# Substitutions in a minibinder against a bacterial Roadblock/LAMTOR2 domain-containing protein

The target was a bacterial Roadblock/LAMTOR2 domain-containing protein, or possibly one domain of it.

Target sequence: MITDKKGEAAVSDIEQWANRITTSVDAQMAASVYYDEDSSTYVLRLAKGNRVLLFRLSEAQVQTREREEECEKTLRGKIKGLSS

Starting binder sequence: MEELIKEFKKFLKEELLKEFEKGNPLALYVKNSPEQIEFFVKIFKSYLRDGFIPKNKEDLKEVVALVVDDGLNSIDPKEYEEEIKEAVKKYLQ

Co-folded model of the target and the binder:
Amino acid sequence: MITDKKGEAAVSDIEQWANRITTSVDAQMAASVYYDEDSSTYVLRLAKGNRVLLFRLSEAQVQTREREEECEKTLRGKIKGLSS
Amino acid sequence: MEELIKEFKKFLKEELLKEFEKGNPLALYVKNSPEQIEFFVKIFKSYLRDGFIPKNKEDLKEVVALVVDDGLNSIDPKEYEEEIKEAVKKYLQ
Repeated sequence: MITDKKGEAAVSDIEQWANRITTSVDAQMAASVYYDEDSSTYVLRLAKGNRVLLFRLSEAQVQTREREEECEKTLRGKIKGLSS
Repeated sequence: MEELIKEFKKFLKEELLKEFEKGNPLALYVKNSPEQIEFFVKIFKSYLRDGFIPKNKEDLKEVVALVVDDGLNSIDPKEYEEEIKEAVKKYLQ
């Protein structure tokens, strides 16, 4: 489980989770996270130099223990795509 | 803005049909669901706020592809199993 919190309160947990994974794959890449209230999703902004990719997680994805591994696999794929 | 959203929805539905044809039945359900289309419109607006501003139709199609990938990744198809089956059933008729 990435976080047990809801809404904006969870942003810090998700950002820490994302940065641990991002830096483990590419130390020159940074992740920032915000909560988009309109869509009720967390937006992960992955950046390397001037290249930017958005990756989105639902509240269910971040709060479901069984889905963390899947979320990490998807994030790692996005990081590798941006790194190349 | 209204014209941009209408054009986005047009290309969104085209892209979702392509995803279905590639083997993702969730995309067909989304294409046929007004609620899911509006969810993808919200995602599109989020992309606009983050500076993904299309300057022409080709830019818009590229943003649509990003929104579709992002949005489909965020939906659990197990939550919509019956709706997906119904959408495929109607399509085959």

All structures and binding outcomes described here came from prediction, and none was measured.

## D70I

The substitution D70I, in helix 4 of the binder, scored far below the starting design. The original aspartate lay against target F55 and R56, formed a salt bridge with the R56 side chain and hydrogen-bonded to the backbone of the same arginine. Isoleucine has no charge and no side-chain hydrogen-bond acceptor, so it could replace neither polar interaction. That loss was a likely cause of the drop, although the variant could not be placed reliably on the target. The starting sequence remained the working design.

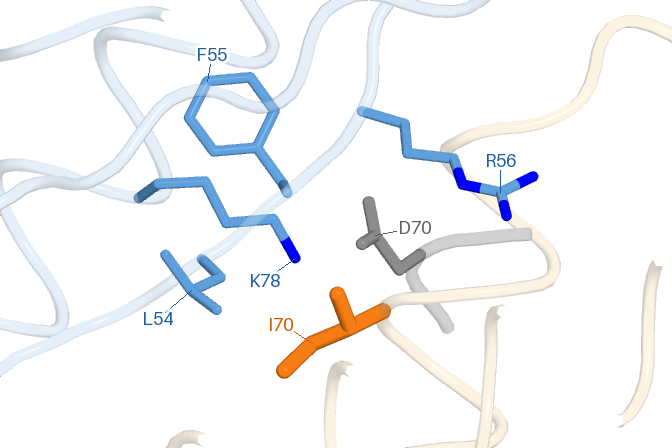
Binder substitution D70I, with the old side chain in gray, the new one in orange, and target L54, F55, R56 and K78 in blue. Dashes in these pictures mark polar contacts in a single prediction; a bond that most other predictions lack is treated as absent in the text.

## F39H

F39H, in binder helix 3, was predicted to impair binding. The phenylalanine had rested on T41, in a target strand, whereas the histidine touched target S39, in the adjoining loop. Histidine kept a flat ring at this position, but a smaller and more polar one, which may have been a poorer partner for the nonpolar part of the threonine. The substitution was not kept.

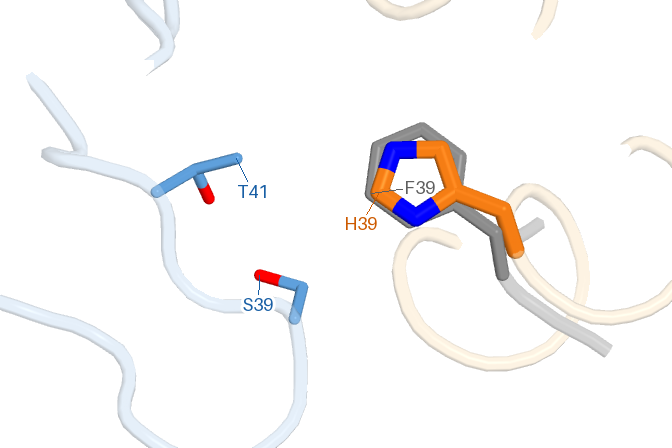
Binder substitution F39H beside target S39 and T41.

## I43V

Computed binding went up with I43V, in helix 3. Isoleucine had packed against target R56, and valine did the same, so the contacts did not explain the gain. Both side chains are hydrophobic and branched at the beta carbon, and valine, with one carbon fewer, may simply have fitted more easily beside the long arginine. The I43V variant became the working design.

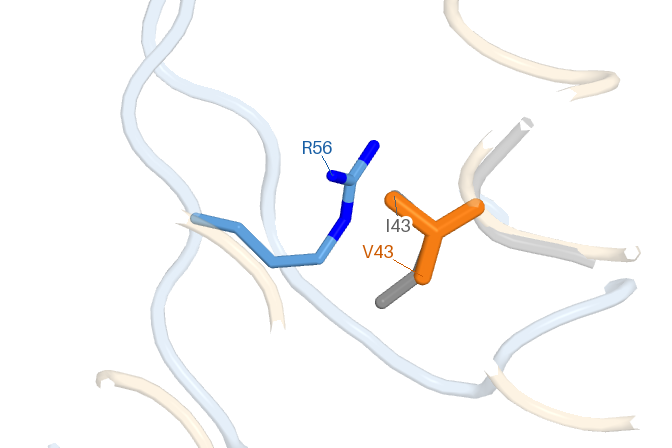
Binder substitution I43V next to target R56.

## D70P

D70P was far inferior to the working design by the score. No dependable model of the complex emerged. Proline removed the carboxylate that had engaged both the side chain and the backbone of target R56, and, lacking a backbone NH, it might also have distorted helix 4. Since isoleucine had also fared very badly here, the missing carboxylate was the simpler shared explanation. D70 was retained.

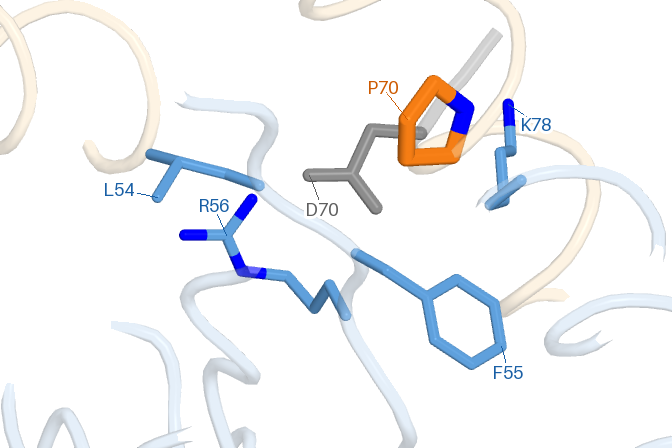
The D70P variant overlaid on the working design's pose, with target L54, F55, R56 and K78.

## Y47D

With Y47D, in helix 3, computed binding went down sharply. The tyrosine had packed against L54, a hydrophobic residue on a target strand, and the variant had no trustworthy bound arrangement to compare with it. A short, charged aspartate would be expected to cover the leucine poorly and to pay a penalty for shedding water beside it. The working design kept Y47.

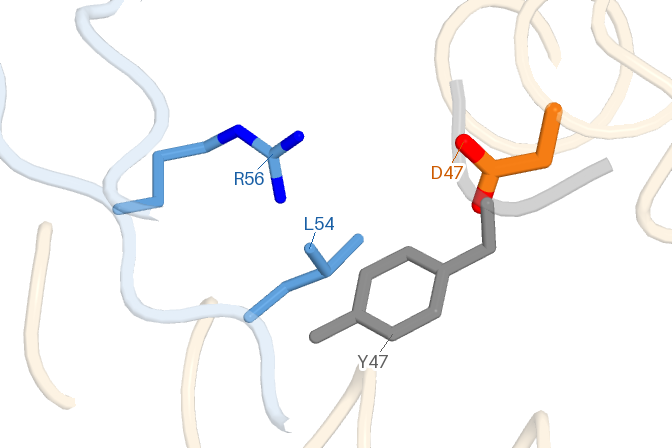
The Y47D variant superimposed on the working design's pose, near target L54 and R56.

## F39N

F39N was predicted to impair binding severely. In the working design, binder F39 lay against both S39 and T41 of the target, but with asparagine the binder's placement became uncertain. The small polar amide offered much less packing surface than a phenyl ring. Together with the milder loss for histidine, this suggested that ring size and nonpolar character both mattered here. The variant was dropped.

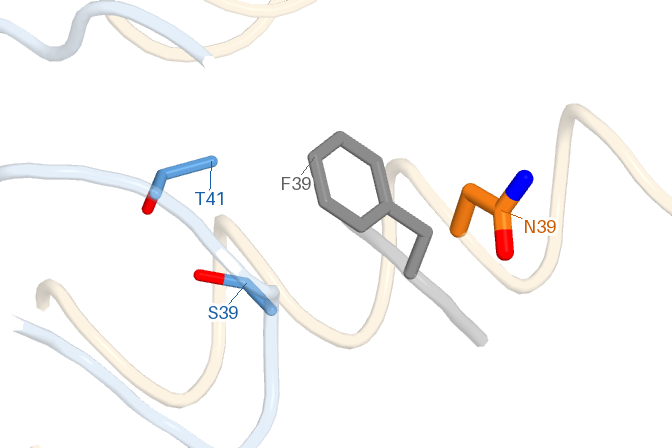
Position 39 of the binder in F39N, shown with target S39 and T41.

## F39E

The F39E variant scored far below the working design. It gave no reliable complex, leaving the glutamate's contacts unknown. Like asparagine, glutamate removed the ring that had covered target S39 and T41, and its extra length evidently did not compensate. It may also have been repelled by the acidic stretch of the target from D36 to D38. Phenylalanine stayed at position 39.

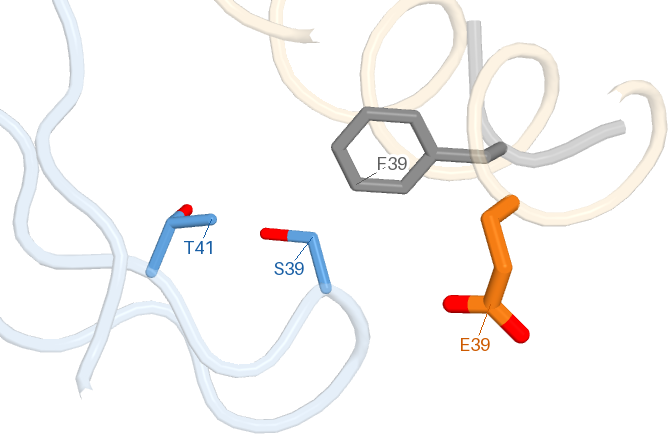
Binder substitution F39E with target residues S39 and T41.

## D70T

Computed binding fell steeply with D70T. Threonine can form hydrogen bonds, but its neutral hydroxyl could not reproduce the aspartate's salt bridge to target R56, and its beta branching is not well suited to a helix. The prediction did not settle on a credible binding mode. Polarity alone appeared insufficient at this position, and the substitution was discarded.

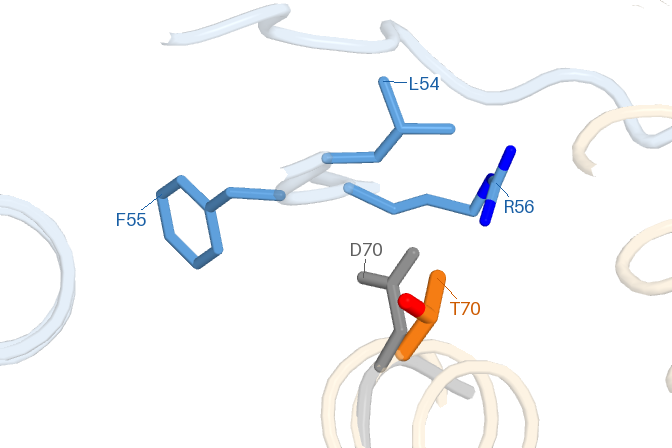
The D70T variant placed on the working design's pose, alongside target L54, F55 and R56.

## K42Y

K42Y, in helix 3, was greatly inferior by the score. The lysine had lain along D38 and S39 in a target loop, while the tyrosine variant could not be positioned with confidence. Although lysine made no salt bridge in the model, its positive charge and flexibility plausibly suited this acidic loop better than a rigid, neutral ring did. K42 was kept.

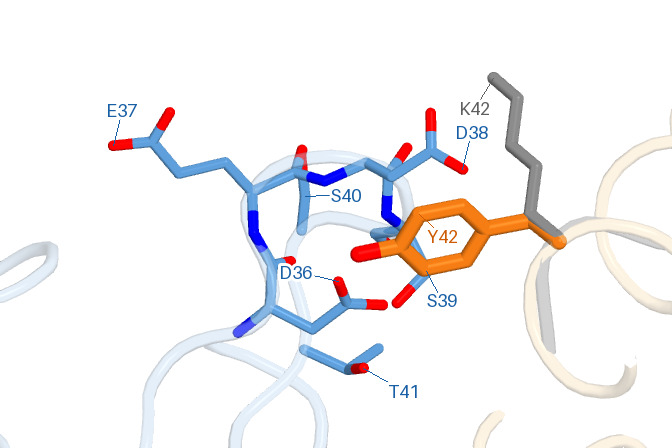
The K42Y variant overlaid on the working design's pose, with the target segment from D36 to T41.

## R49Y

A large impairment of binding was predicted for R49Y, also in helix 3. The arginine had formed a salt bridge with target D36, which an uncharged tyrosine could not maintain. No reliable geometry was obtained for the variant. As with K42Y, an aromatic ring had replaced a positive charge facing the target's acidic stretch, so lost charge complementarity was a reasonable reading of both results. The working design was unchanged.

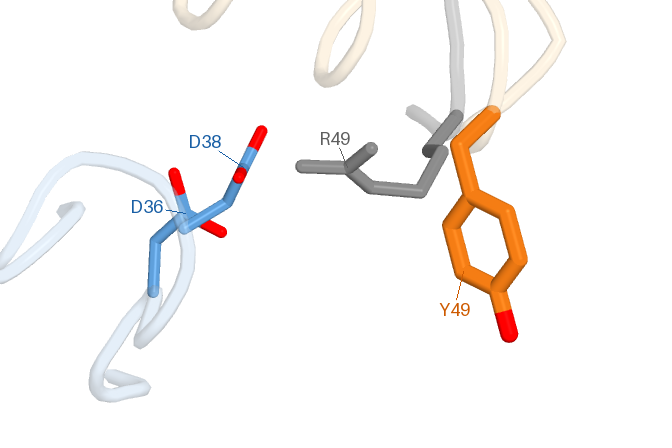
The R49Y variant set onto the working design's pose, beside target D36 and D38.

## D69I

D69I, in helix 4, scored far below the working design. Binder D69 had formed a salt bridge with K78, on a target helix. Isoleucine offered that lysine no countercharge, and the variant's position on the target was poorly defined. Salt bridges exposed to water often contribute little, but the size of this drop suggested that this pair mattered to the modelled complex. The aspartate was retained.

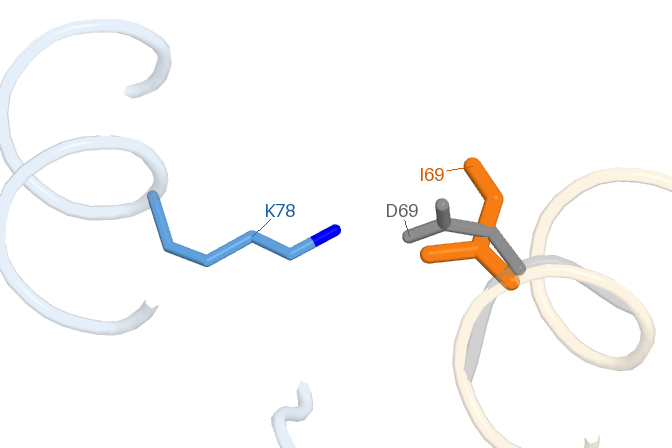
The D69I variant superimposed on the working design's pose, with target K78.

## N73R

Computed binding went far down with N73R, in helix 4. Binder N73 had hydrogen-bonded to target Q61 through its own backbone, which arginine could in principle also do. That contact therefore did not explain the loss, and the variant's model was too uncertain to help. One possibility was that a long, positive side chain fitted badly in a region already holding target R56 and K78. The substitution was not carried forward.

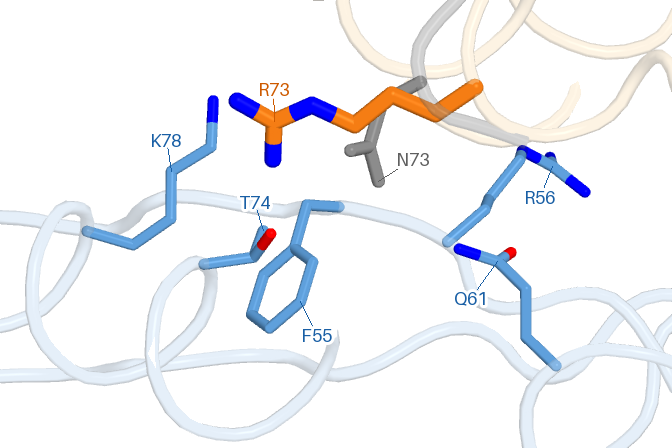
Binder substitution N73R among target F55, R56, Q61, T74 and K78.

## D69Y

By the score, D69Y was far inferior to the working design. It removed the charge that had paired with target K78, and no convincing complex was predicted. An aromatic ring can sometimes interact favorably with a lysine, but there was no sign of such compensation. The similar outcomes for isoleucine and tyrosine, despite their different shapes, pointed to the negative charge as the useful feature. D69 stayed.

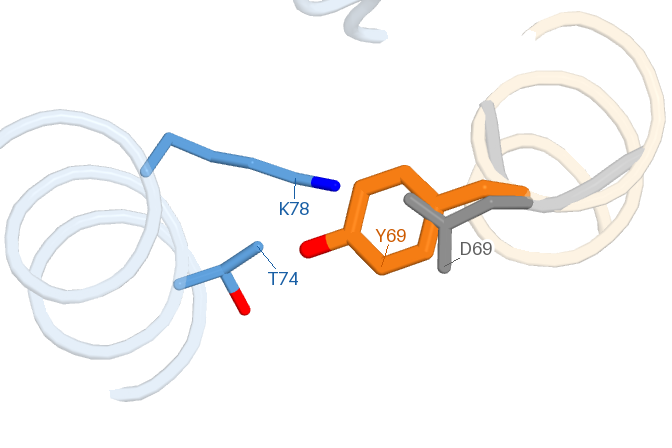
The D69Y variant overlaid on the working design's pose, near target T74 and K78.

## D70M

D70M was predicted to impair binding greatly. The binder took up a different pose, in which the methionine lay against target V52 and L54, whereas the aspartate had engaged F55 and R56. The flexible nonpolar side chain thus found hydrophobic neighbors, but these apparently did not make up for the polar interactions with R56. This agreed with the isoleucine, proline and threonine variants, and suggested that D70 helped to fix the binder's position along the target strand. The working design still carried only I43V.

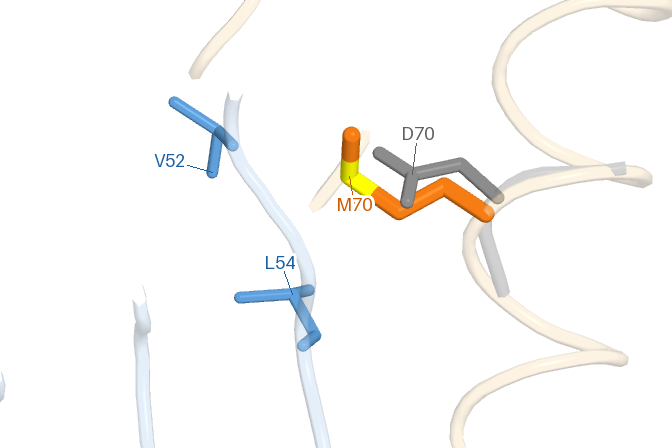
D70M with target V52 and L54, the earlier binder superimposed on the variant's pose.

## D50N

D50N, in helix 3, scored far above the working design. The aspartate had hydrogen-bonded to target Y34 and packed against Y34 and L54. Asparagine preserved the Y34 hydrogen bond and the L54 packing, gave up the packing on Y34, and added a hydrogen bond to target R45. Elsewhere, binder S74 came into contact with target R56.

Asparagine is about the same size as aspartate, but it is neutral and can donate as well as accept hydrogen bonds. It was probably less costly to bury beside L54, and it may have relieved repulsion from the target's acidic stretch. These effects could not be separated from those of the new contacts. The working design became I43V+D50N.

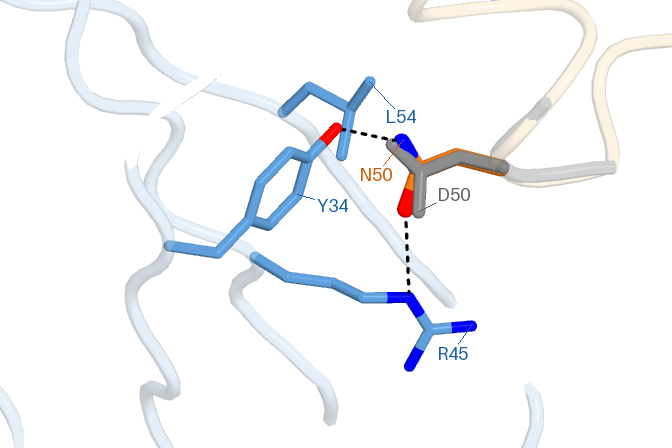
Binder substitution D50N with target Y34, R45 and L54.

## S74V

S74V, in helix 4, was predicted to improve binding. Serine had touched target R56, and valine kept that contact while also reaching target L57. In addition, binder N73 gained a hydrogen bond to the backbone of target R56, and binder D76 stopped packing against target R67. The small hydrophobic side chain seemed to fill the space over the strand better than serine, though the new N73 hydrogen bond may have shared in the gain. The working design became I43V+D50N+S74V.

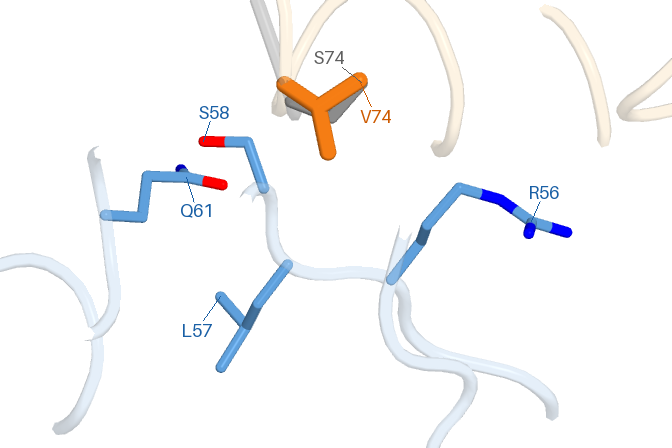
Binder substitution S74V facing target R56, L57, S58 and Q61.

## V74L

Computed binding went down sharply with V74L. Leucine kept the valine's contacts with target R56 and L57 and extended to T41 and S58, and binder S46 picked up a hydrogen bond to target Y34. However, the hydrogen bond from binder N73 to the backbone of target R56 was lost. The longer side chain may have overfilled the site and shifted helix 4 against the strand, so that touching more of the target gave a poorer fit. Valine was retained.

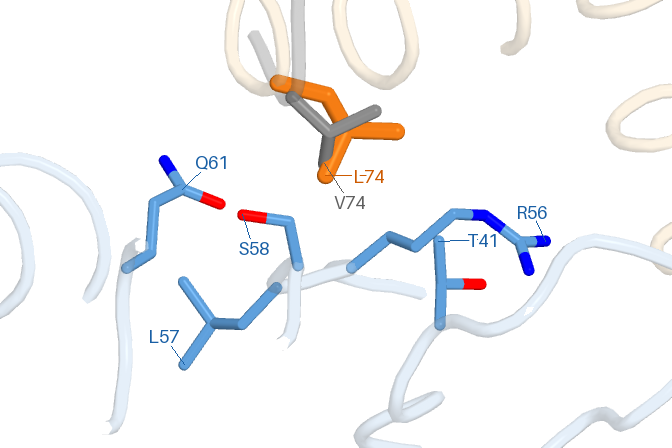
Binder substitution V74L with target T41, R56, L57, S58 and Q61.

## I43V+D50N+S74V

The best design overall carried I43V+D50N+S74V. It scored far above the starting design, and its interface was predicted with confidence.

Final binder sequence: MEELIKEFKKFLKEELLKEFEKGNPLALYVKNSPEQIEFFVKVFKSYLRNGFIPKNKEDLKEVVALVVDDGLNVIDPKEYEEEIKEAVKKYLQ

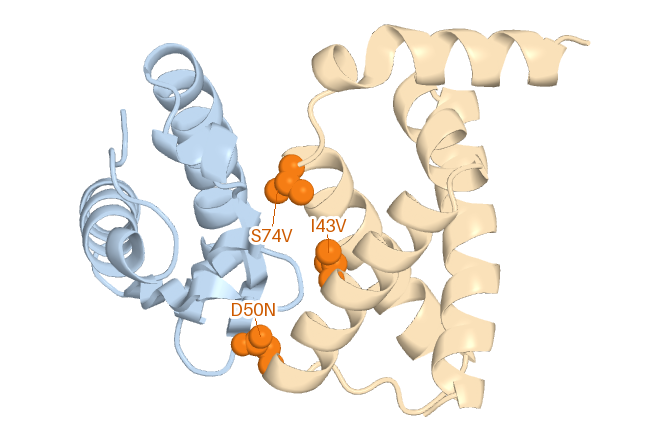
The whole final complex, with the target in pale blue, the binder in pale orange, and the I43V, D50N and S74V side chains as orange spheres.

## What the predictions favored against this target

The predictions favored a binder whose helices 3 and 4 gathered around the target strand from L54 to L57. Binder D70 appeared to anchor it, with a carboxylate engaging both the charge and the backbone of target R56. Around that arginine, valines were preferred at binder positions 43 and 74, while S46 and N73 supplied hydrogen bonds. Target L54 was covered by the binder's aromatic Y47 and F52 and by N50, although S46 and F52 were never varied. At position 50, a neutral amide was strongly preferred to an acid. Its hydrogen bond to target Y34 persisted in the final model, whereas the one to R45 did not.

Around this center, the favored side chains matched the local surface: a nonpolar ring at binder 39 over target S39 and T41, positive residues at binder 42 and 49 facing target D38 and D36, and an acid at binder 69 opposite target K78.

The predictions argued against removing the charges at binder positions 42, 49, 69 and 70, replacing the rings at 39 and 47 with more polar side chains, and placing arginine at 73. They also argued against extra bulk beside target R56, where isoleucine at binder 43 and leucine at binder 74, each only one carbon larger, were inferior to valine by the score.